Editing a minibinder against a Mesorhizobium sigma-70 factor

The target was a DNA-directed RNA polymerase sigma-70 factor from Mesorhizobium: MTHHELPRTASRQPRFRSADASSASVAAEIADERRRAIIEEIPRLRGYARALLRDRDAADDLVQDSLERALSRMANWTAGDTPRRWLLTIMHNLFIDQLRRAKRHAQAVTTVSETIDAIATSPQADRLVSVDVFSALQQINPERRAALVLVAVEGLSYDDARKVLGIPAGTLTSRIARGREELRSILEGVSRPGRPG

The starting design was a 91-residue minibinder: SSSKTKLSPDQVFNLFILIFLSAFIYLNDDDDDDEDEEKRKKKEKIKKIVEIYMEKFAEFLKMVFNGNSDEEEVNKYLNVDEAKEFFKLLQ

A model of the two together, with the target as the first chain:
């Protein structure tokens, strides 16, 4: 909406009709293409946010904050970034900021954690349907959780995931390995028919 | 009878995520099985199935984002019987 404030008509910039008009038209087409690319990624961003945050409303807020940030920073979109990687980077940084603020608040208040017992109590015939995978993900360290979701759910390569997270390749590999083992332990209770929890 | 277990949009979403995470654990199990031809073929089969599910998941998200979360339509993307068959492969 910022450019609806251009002078009453763009034709009022006459001294650069040929080259400058062509450059402005190309820039406008690039900006429009970037907006469309952002819109096309919205469903995936919602999926990623839902995987990070159990609360649907909090996930929707994260998506909206990410979109607002992305639209305000389209000029910072660097060559070599795909729309998907760029948007995931923005969302990840906002997610980390939320965690840091929540940690400072929680230090003043005792935090109550929920167990995953509901998964183990499900009827055997409907066990898969009754699994609350988001509660399982919440038991995993948030930075490991983000790494897991980027590679397992978003399907990013390890190289793309490390760029989103802003970490060295070795750190990513370690987070994935640790997060995978934690998740395996949690999910083994889901795959065993009728076992007590 | 066909598709007796009808899933809500949230249940379909949860099931997709469970499939992706479980497949990731299986495919990245780093033991001495890389020389086993039968297991290598099984991992390739699972990768192909996951690719199909990722495409279905993207379309499912588009439908839900657009507000058309009719339970009949969401169950076309993933049902319980398909998920059970997939998890048998991970055994």
């Amino acid at each position: 909406m910022t450019h609806h404030e251009l002078p009453r008509t763009a034709s009022r910039q006459p001294r650069f009709r040929s080259a400058d008009a062509s450059s402005a038209s190309v820039a406008a087409e690039i900006a429009d293409e970037r907006r469309r690319a952002i819109i096309e990624e919205i469903p995936r961003l919602r999926g990623y946010a839902r995987a990070l945050l159990r609360d649907r409303d909090a996930a929707d807020d994260l998506v909206q904050d990410s979109l607002e940030r992305a639209l305000s920073r389209m000029a910072n979109w660097t060559a070599g970034d795909t729309p998907r990687r760029w948007l995931l980077t923005i969302m990840h940084n906002l997610f980390i900021d939320q965690l840091r603020r929540a940690k400072r608040h929680a230090q003043a208040v005792t935090t109550v954690s929920e167990t995953i017992d509901a998964i183990a109590t499900s009827p055997q015939a409907d066990r898969l349907v009754s699994v609350d995978v988001f509660s399982a993900l919440q038991q995993i360290n948030p930075e490991r959780r983000a790494a897991l979701v980027l590679v397992a759910v978003e399907g990013l390569s390890y190289d793309d995931a490390r760029k989103v997270l802003g970490i060295p390749a070795g750190t990513l590999t370690s987070r994935i390995a640790r997060g995978r083992e934690e998740l395996r332990s949690i999910l083994e209770g889901v795959s065993r028919p009728g076992r007590p929890g | 009878s066909s598709s007796k277990t009808k899933l809500s949009p949230d249940q379909v979403f949860n099931l997709f995520i469970l499939i992706f995470l479980s497949a990731f654990i299986y495919l990245n199990d780093d033991d001495d099985d890389d020389e086993d031809e039968e297991k290598r073929k099984k991992k390739e089969k699972i990768k192909k199935i996951v690719e199909i599910y990722m495409e279905k998941f993207a379309e499912f998200l588009k439908m839900v984002f657009n507000g058309n979360s009719d339970e009949e339509e969401v169950n076309k993307y993933l049902n319980v019987d398909e998920a059970k068959e997939f998890f048998k492969l991970l055994q």

The site was a largely helical surface with a hydrophobic middle, including the target's V133, F134, L137, V153 and L183. Arginines flanked it, with R50 and R56 at one end and R180 and R184 at the other. The binder laid its first helix along this surface, while its second reached the target's P43 to G47 and its fourth met L128 and V129. Every structure and binding outcome here came from a prediction model, with nothing measured.

The first mutant changed F to S at position 13 and F to V at position 87. In a word, predicted binding was worse. The binder's F13 had rested against the target's G47, R50 and F134, whereas serine only grazed R50. In the fourth helix, valine lost the phenylalanine's contact with the target's L128. The binder also moved, so shrinking both rings probably removed support without supplying a replacement.

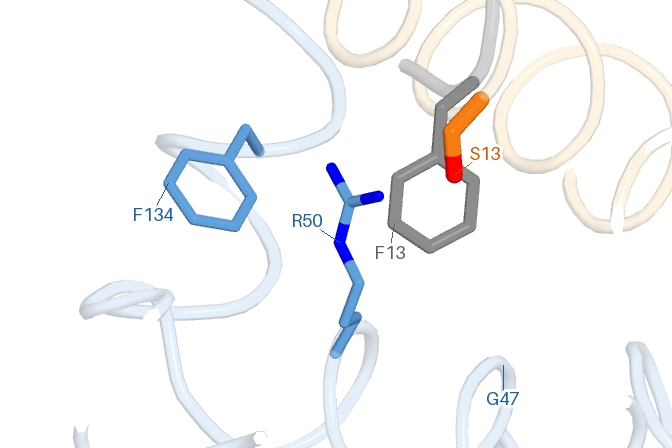
F to S at position 13, with the old side chain in gray, the new one in orange and the target's G47, R50 and F134 in blue. In every panel, a dashed line is a polar contact in that particular model; only those that persist from model to model count as bonds in the text.

Going back to the start, the next mutant changed I to V at position 17 and A to S at position 58. This pair was predicted to enhance affinity. Valine kept isoleucine's contacts with the target's V133, F134 and V153, and position 58 still only brushed its R44. The binder's F57 newly reached the target's V153. A slightly smaller residue at 17 may have let the helices settle, though the contacts left the cause unclear. Both edits were kept, making this the best design so far.

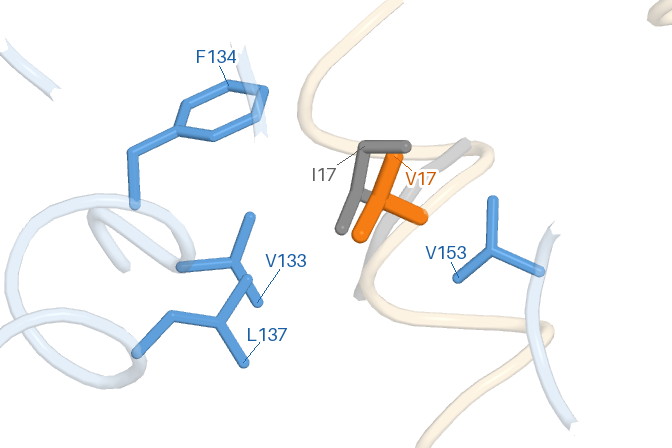
I to V at position 17, beside the target's V133, F134, L137 and V153.

Following L to F at position 21 and F to E at position 57, the target was predicted to be bound far less well than by the best design so far. The new ring at 21 kept the target's L137 and V153 but traded L183 for V133. In the second helix, glutamate let go of the target's V153, as did the binder's M54. Replacing a ring with a charge beside that nonpolar patch may have been costly, and both edits were dropped.

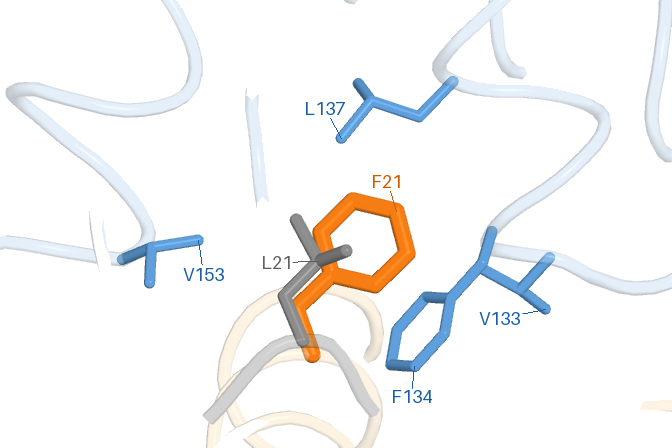
L to F at position 21, with the old binder laid onto the new pose, near the target's V133, F134, L137 and V153.

Next came V to W at position 17 and I to Y at position 25. The short verdict on predicted binding was far worse, and the model could not place the binder reliably. Valine had sat in the target's hydrophobic middle, and isoleucine against its R180, L183 and R184. Large aromatic rings may simply not have fitted along this face of the first helix.

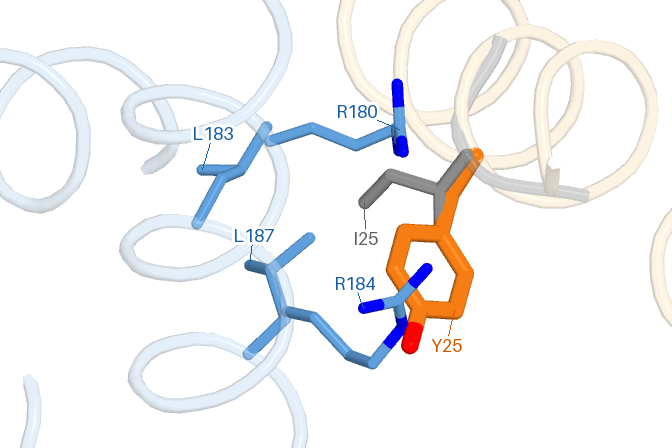
I to Y at position 25, laid onto the earlier design's pose, near the target's R180, L183, R184 and L187.

The mutant with L to Q at position 15 and F to V at position 24 was predicted to reduce affinity sharply. The binder's F24 had touched the target's L148, V151, A152, I176 and R180, and valine retained only A152 and R180. Glutamine at 15 met the target's V129 where leucine had skimmed L128, and the binder shifted. Valine plausibly gave up the ring's packing while offering nothing in exchange.

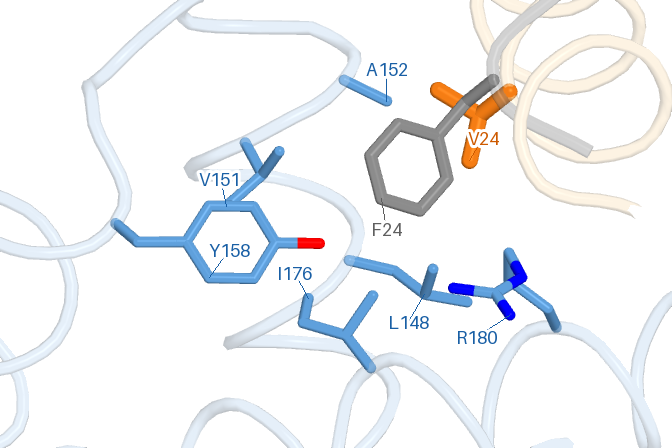
F to V at position 24, among the target's L148, V151, A152, Y158, I176 and R180.

After I to E at position 25 and K to D at position 62, the target was expected to be held far more weakly, and no dependable arrangement emerged. Glutamate might seem a match for the target's R180 and R184, but isoleucine had also covered L183, and arginine stems offer nonpolar surface too. In the second helix, aspartate replaced a lysine that had leaned on the target's P43. Either edit could have lost useful packing.

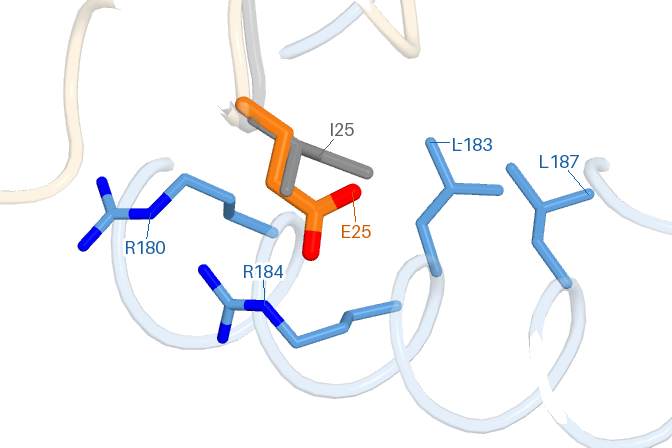
I to E at position 25, laid onto the earlier design's pose, beside the target's R180, L183, R184 and L187.

Another mutant changed F to Y at position 20 and S to D at position 22. Summed up briefly, the binding prediction was much poorer, with the binder's position left uncertain. Its F20 had lain against the target's V153, and its S22 just within reach of L187. Both edits made the binder more polar next to hydrocarbon side chains, which cannot repay the cost of stripping water from a hydroxyl or a charge.

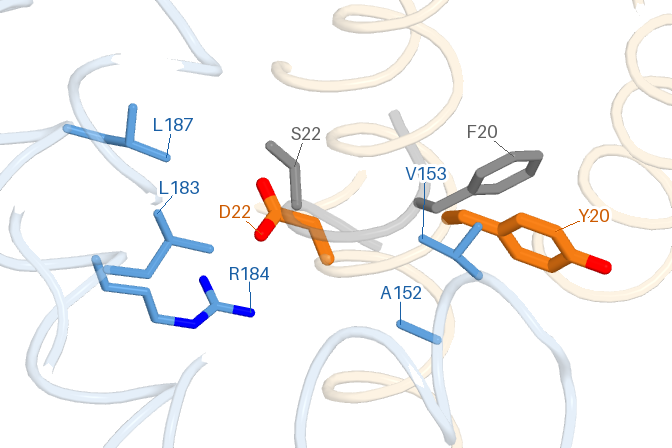
F to Y at position 20 and S to D at position 22, near the target's A152, V153, L183, R184 and L187.

The variant carrying L to R at position 21 and K to Y at position 62 came out as a large loss of predicted affinity, without a trustworthy model of the complex. The binder's L21 had nestled among the target's L137, V153 and L183, an unwelcoming place for a positive charge. That seemed the likelier problem, although the tyrosine replacing lysine beside the target's P43 could have contributed.

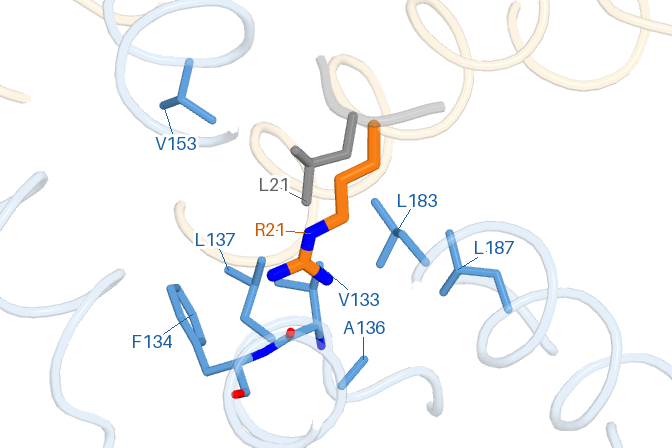
L to R at position 21, laid onto the earlier design's pose, with target residues including V133, L137, V153 and L183.

With N to L at position 14 and M to W at position 54, the target was predicted to be bound far worse, and the model settled on no convincing placement. The binder's N14 had hydrogen-bonded to the target's backbone at V131 and V133, which a leucine side chain cannot do. Tryptophan also added bulk where methionine had met the target's V153, so the lost bonds were only one candidate explanation.

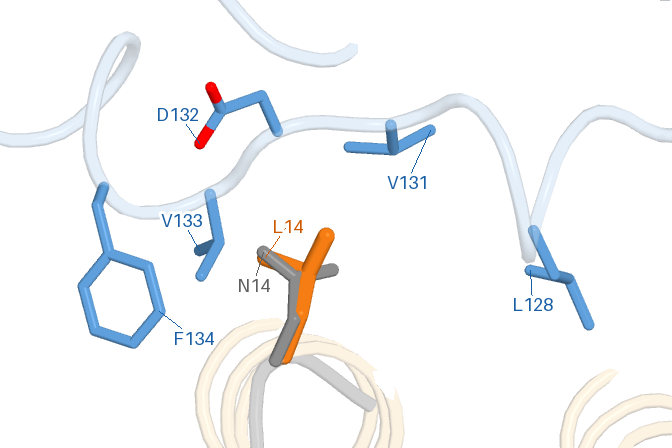
N to L at position 14, laid onto the earlier design's pose, beside the target's L128 and V131 to F134.

Then came L to F at position 18 and S to Q at position 58. In a word, the predicted effect on binding was neutral. Phenylalanine kept leucine's contacts with the target's V131, V133 and L187 and added L128, suggesting room for a ring here. Glutamine, like serine, only grazed the target's R44. The binder's D29 gained a salt bridge to the target's R184, but the best design so far stayed unchanged.

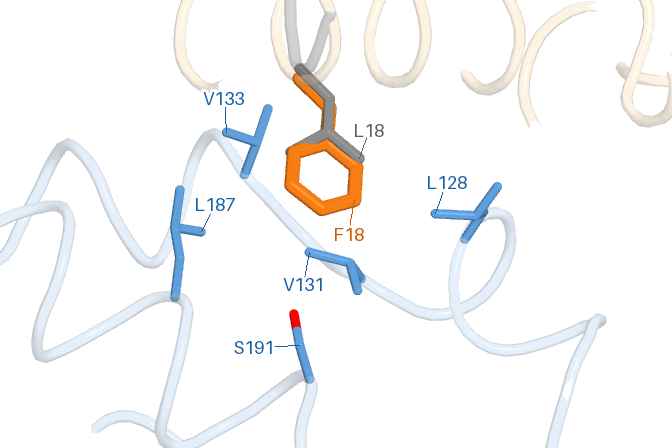
L to F at position 18, near the target's L128, V131, V133, L187 and S191.

The mutant with L to I at position 15 and L to I at position 18 was computed to be strongly affinity-reducing. Position 15 lost its light touch on the target's L128, and position 18 kept only V133. The binder moved, and its N14 lost the hydrogen bond to the target's V131. Isoleucine branches closer to the backbone than leucine, so shape probably mattered even though size and greasiness were the same.

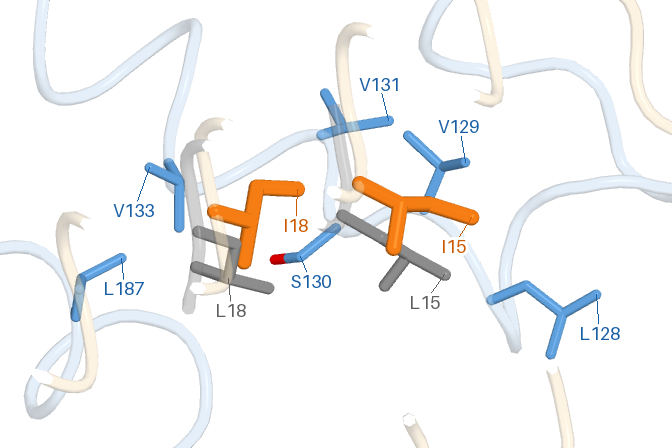
L to I at positions 15 and 18, beside the target's L128 to V131, V133 and L187.

Following L to M at position 61 and A to K at position 83, the modelled grip on the target was far weaker. Methionine kept the target's P43 but exchanged R44 for R46. In the fourth helix, lysine reached the target's V129 where alanine had brushed L128. The binder's L7 lost the target's V129 and its F57 lost V153, though these modest changes did not clearly explain so large a drop.

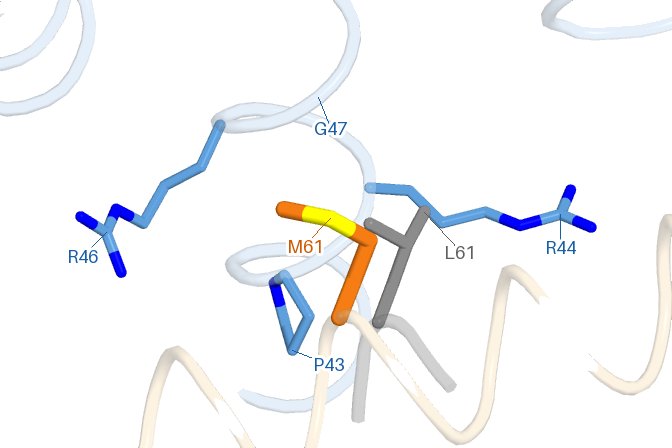
L to M at position 61, next to the target's P43, R44, R46 and G47.

The next mutant changed F to D at position 24 and N to L at position 66. My one-word summary of its predicted binding would be better. Aspartate gave up much of the ring's packing but kept the target's A152 and formed a salt bridge with R180, while the binder's L21 gained the target's L148. Position 66 had no lasting target contact either way. The charge pair, which valine could not offer at 24, was a plausible cause, though untested alone. This became the best design so far.

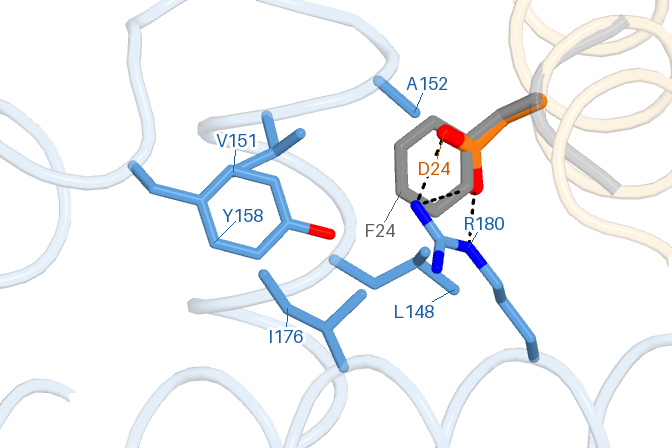
F to D at position 24, among the target's L148, V151, A152, Y158, I176 and R180.

On that background, V to A at position 17 and D to I at position 29 were predicted to cut affinity severely, and the complex could not be modelled with confidence. Alanine may have been too small to fill valine's place against the target's V133, F134 and V153. In the loop after the first helix, isoleucine also removed the charge that had paired with the target's R184.

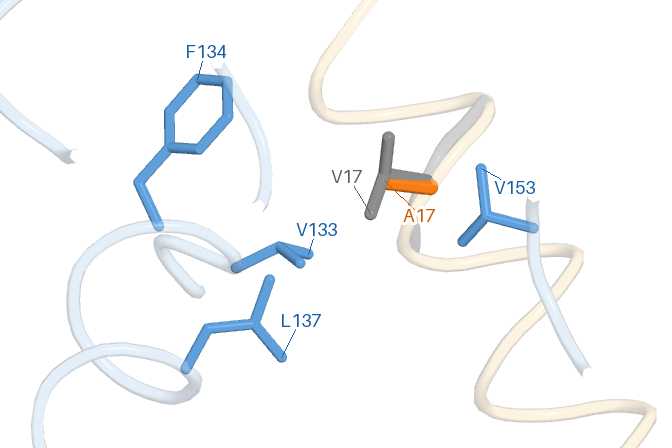
V to A at position 17, beside the target's V133, F134, L137 and V153.

After L to Y at position 15 and L to Y at position 61, the target was expected to be bound less well than by the best design so far. The binder's Y15 left the target's L128 and hydrogen-bonded to the backbone of V129, while its Y61 kept the target's P43, R44 and G47. However, the binder's M54 and F57 both lost the target's V153. New contacts at the edge perhaps failed to repay that loss in the middle.

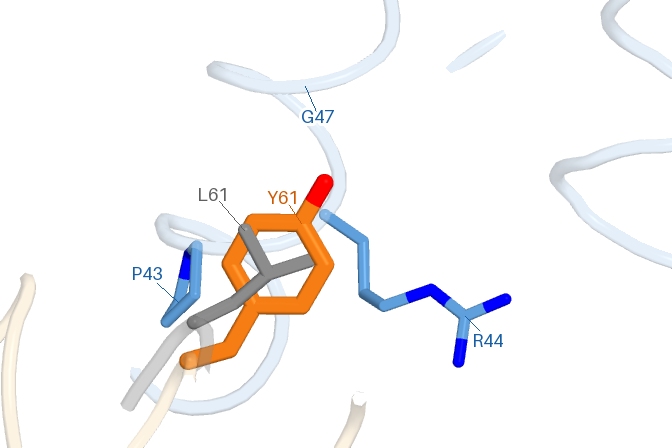
L to Y at position 61, next to the target's P43, R44 and G47.

Another mutant changed N to P at position 14 and N to L at position 28. Put briefly, predicted binding was far worse, with no reliable placement. Proline, like leucine earlier, could not make asparagine's hydrogen bonds to the target's V131 and V133, and it tends to disrupt helices. Leucine at 28 also replaced a polar residue against the target's R180, so the loss could not be pinned on position 14 alone.

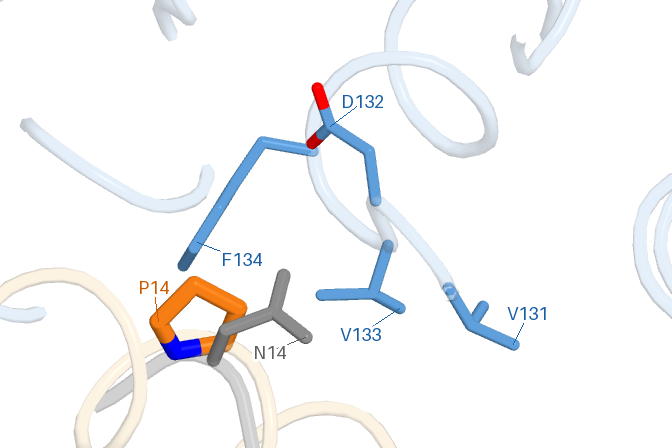
N to P at position 14, laid onto the earlier design's pose, beside the target's V131 to F134.

The mutant with F to E at position 13 and F to L at position 20 was predicted to raise affinity. Glutamate lost the ring's contact with the target's G47 but kept F134 and formed a salt bridge with R50, neither of which serine had managed. Leucine preserved the nonpolar contact with the target's V153, while the binder's M54 moved from that residue to the target's G155. The new charge pair may have helped, although leucine could share the credit. Both edits were kept.

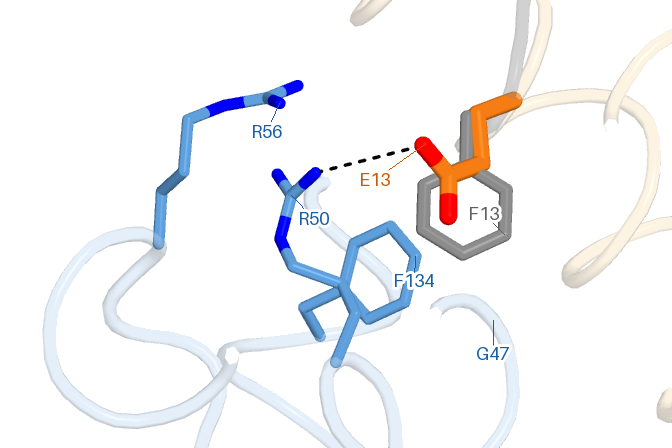
F to E at position 13, near the target's G47, R50, R56 and F134.

That mutant was the best design overall, predicted to bind far better than the start and with a confidently modelled interface. It carried E13, V17, L20, D24, S58 and L66, in this sequence: SSSKTKLSPDQVENLFVLILLSADIYLNDDDDDDEDEEKRKKKEKIKKIVEIYMEKFSEFLKMVFLGNSDEEEVNKYLNVDEAKEFFKLLQ

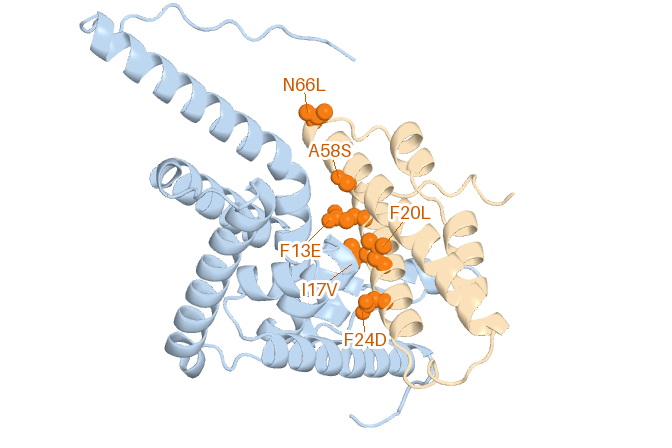
The final complex, with the target in pale blue, the binder in pale orange and the side chains that differ from the start as orange spheres.

The predictions favored a first helix with a hydrophobic center and acidic flanks, although paired edits left each position's role an inference. The center suited medium-sized nonpolar residues, namely the binder's V17, L20, L21 and I25, with leucine or phenylalanine at 18. Asparagine at 14 supplied hydrogen bonds to the target's backbone. On the flanks, the binder's D10 and E13 paired with the target's R50, D10 also with R56, and D24 with R180. Nonpolar support came from the binder's F57, L61 and F65 in the second helix and its V80 and F87 in the fourth.

The predictions went against mutants that put charge at 21, 22 or 25, large rings at 17, 21 or 25, alanine at 17 or isoleucine at 15 and 18, and against both that replaced N14. Giving up the rings at 13 and 24 was favored only when an acid took their place within reach of a target arginine.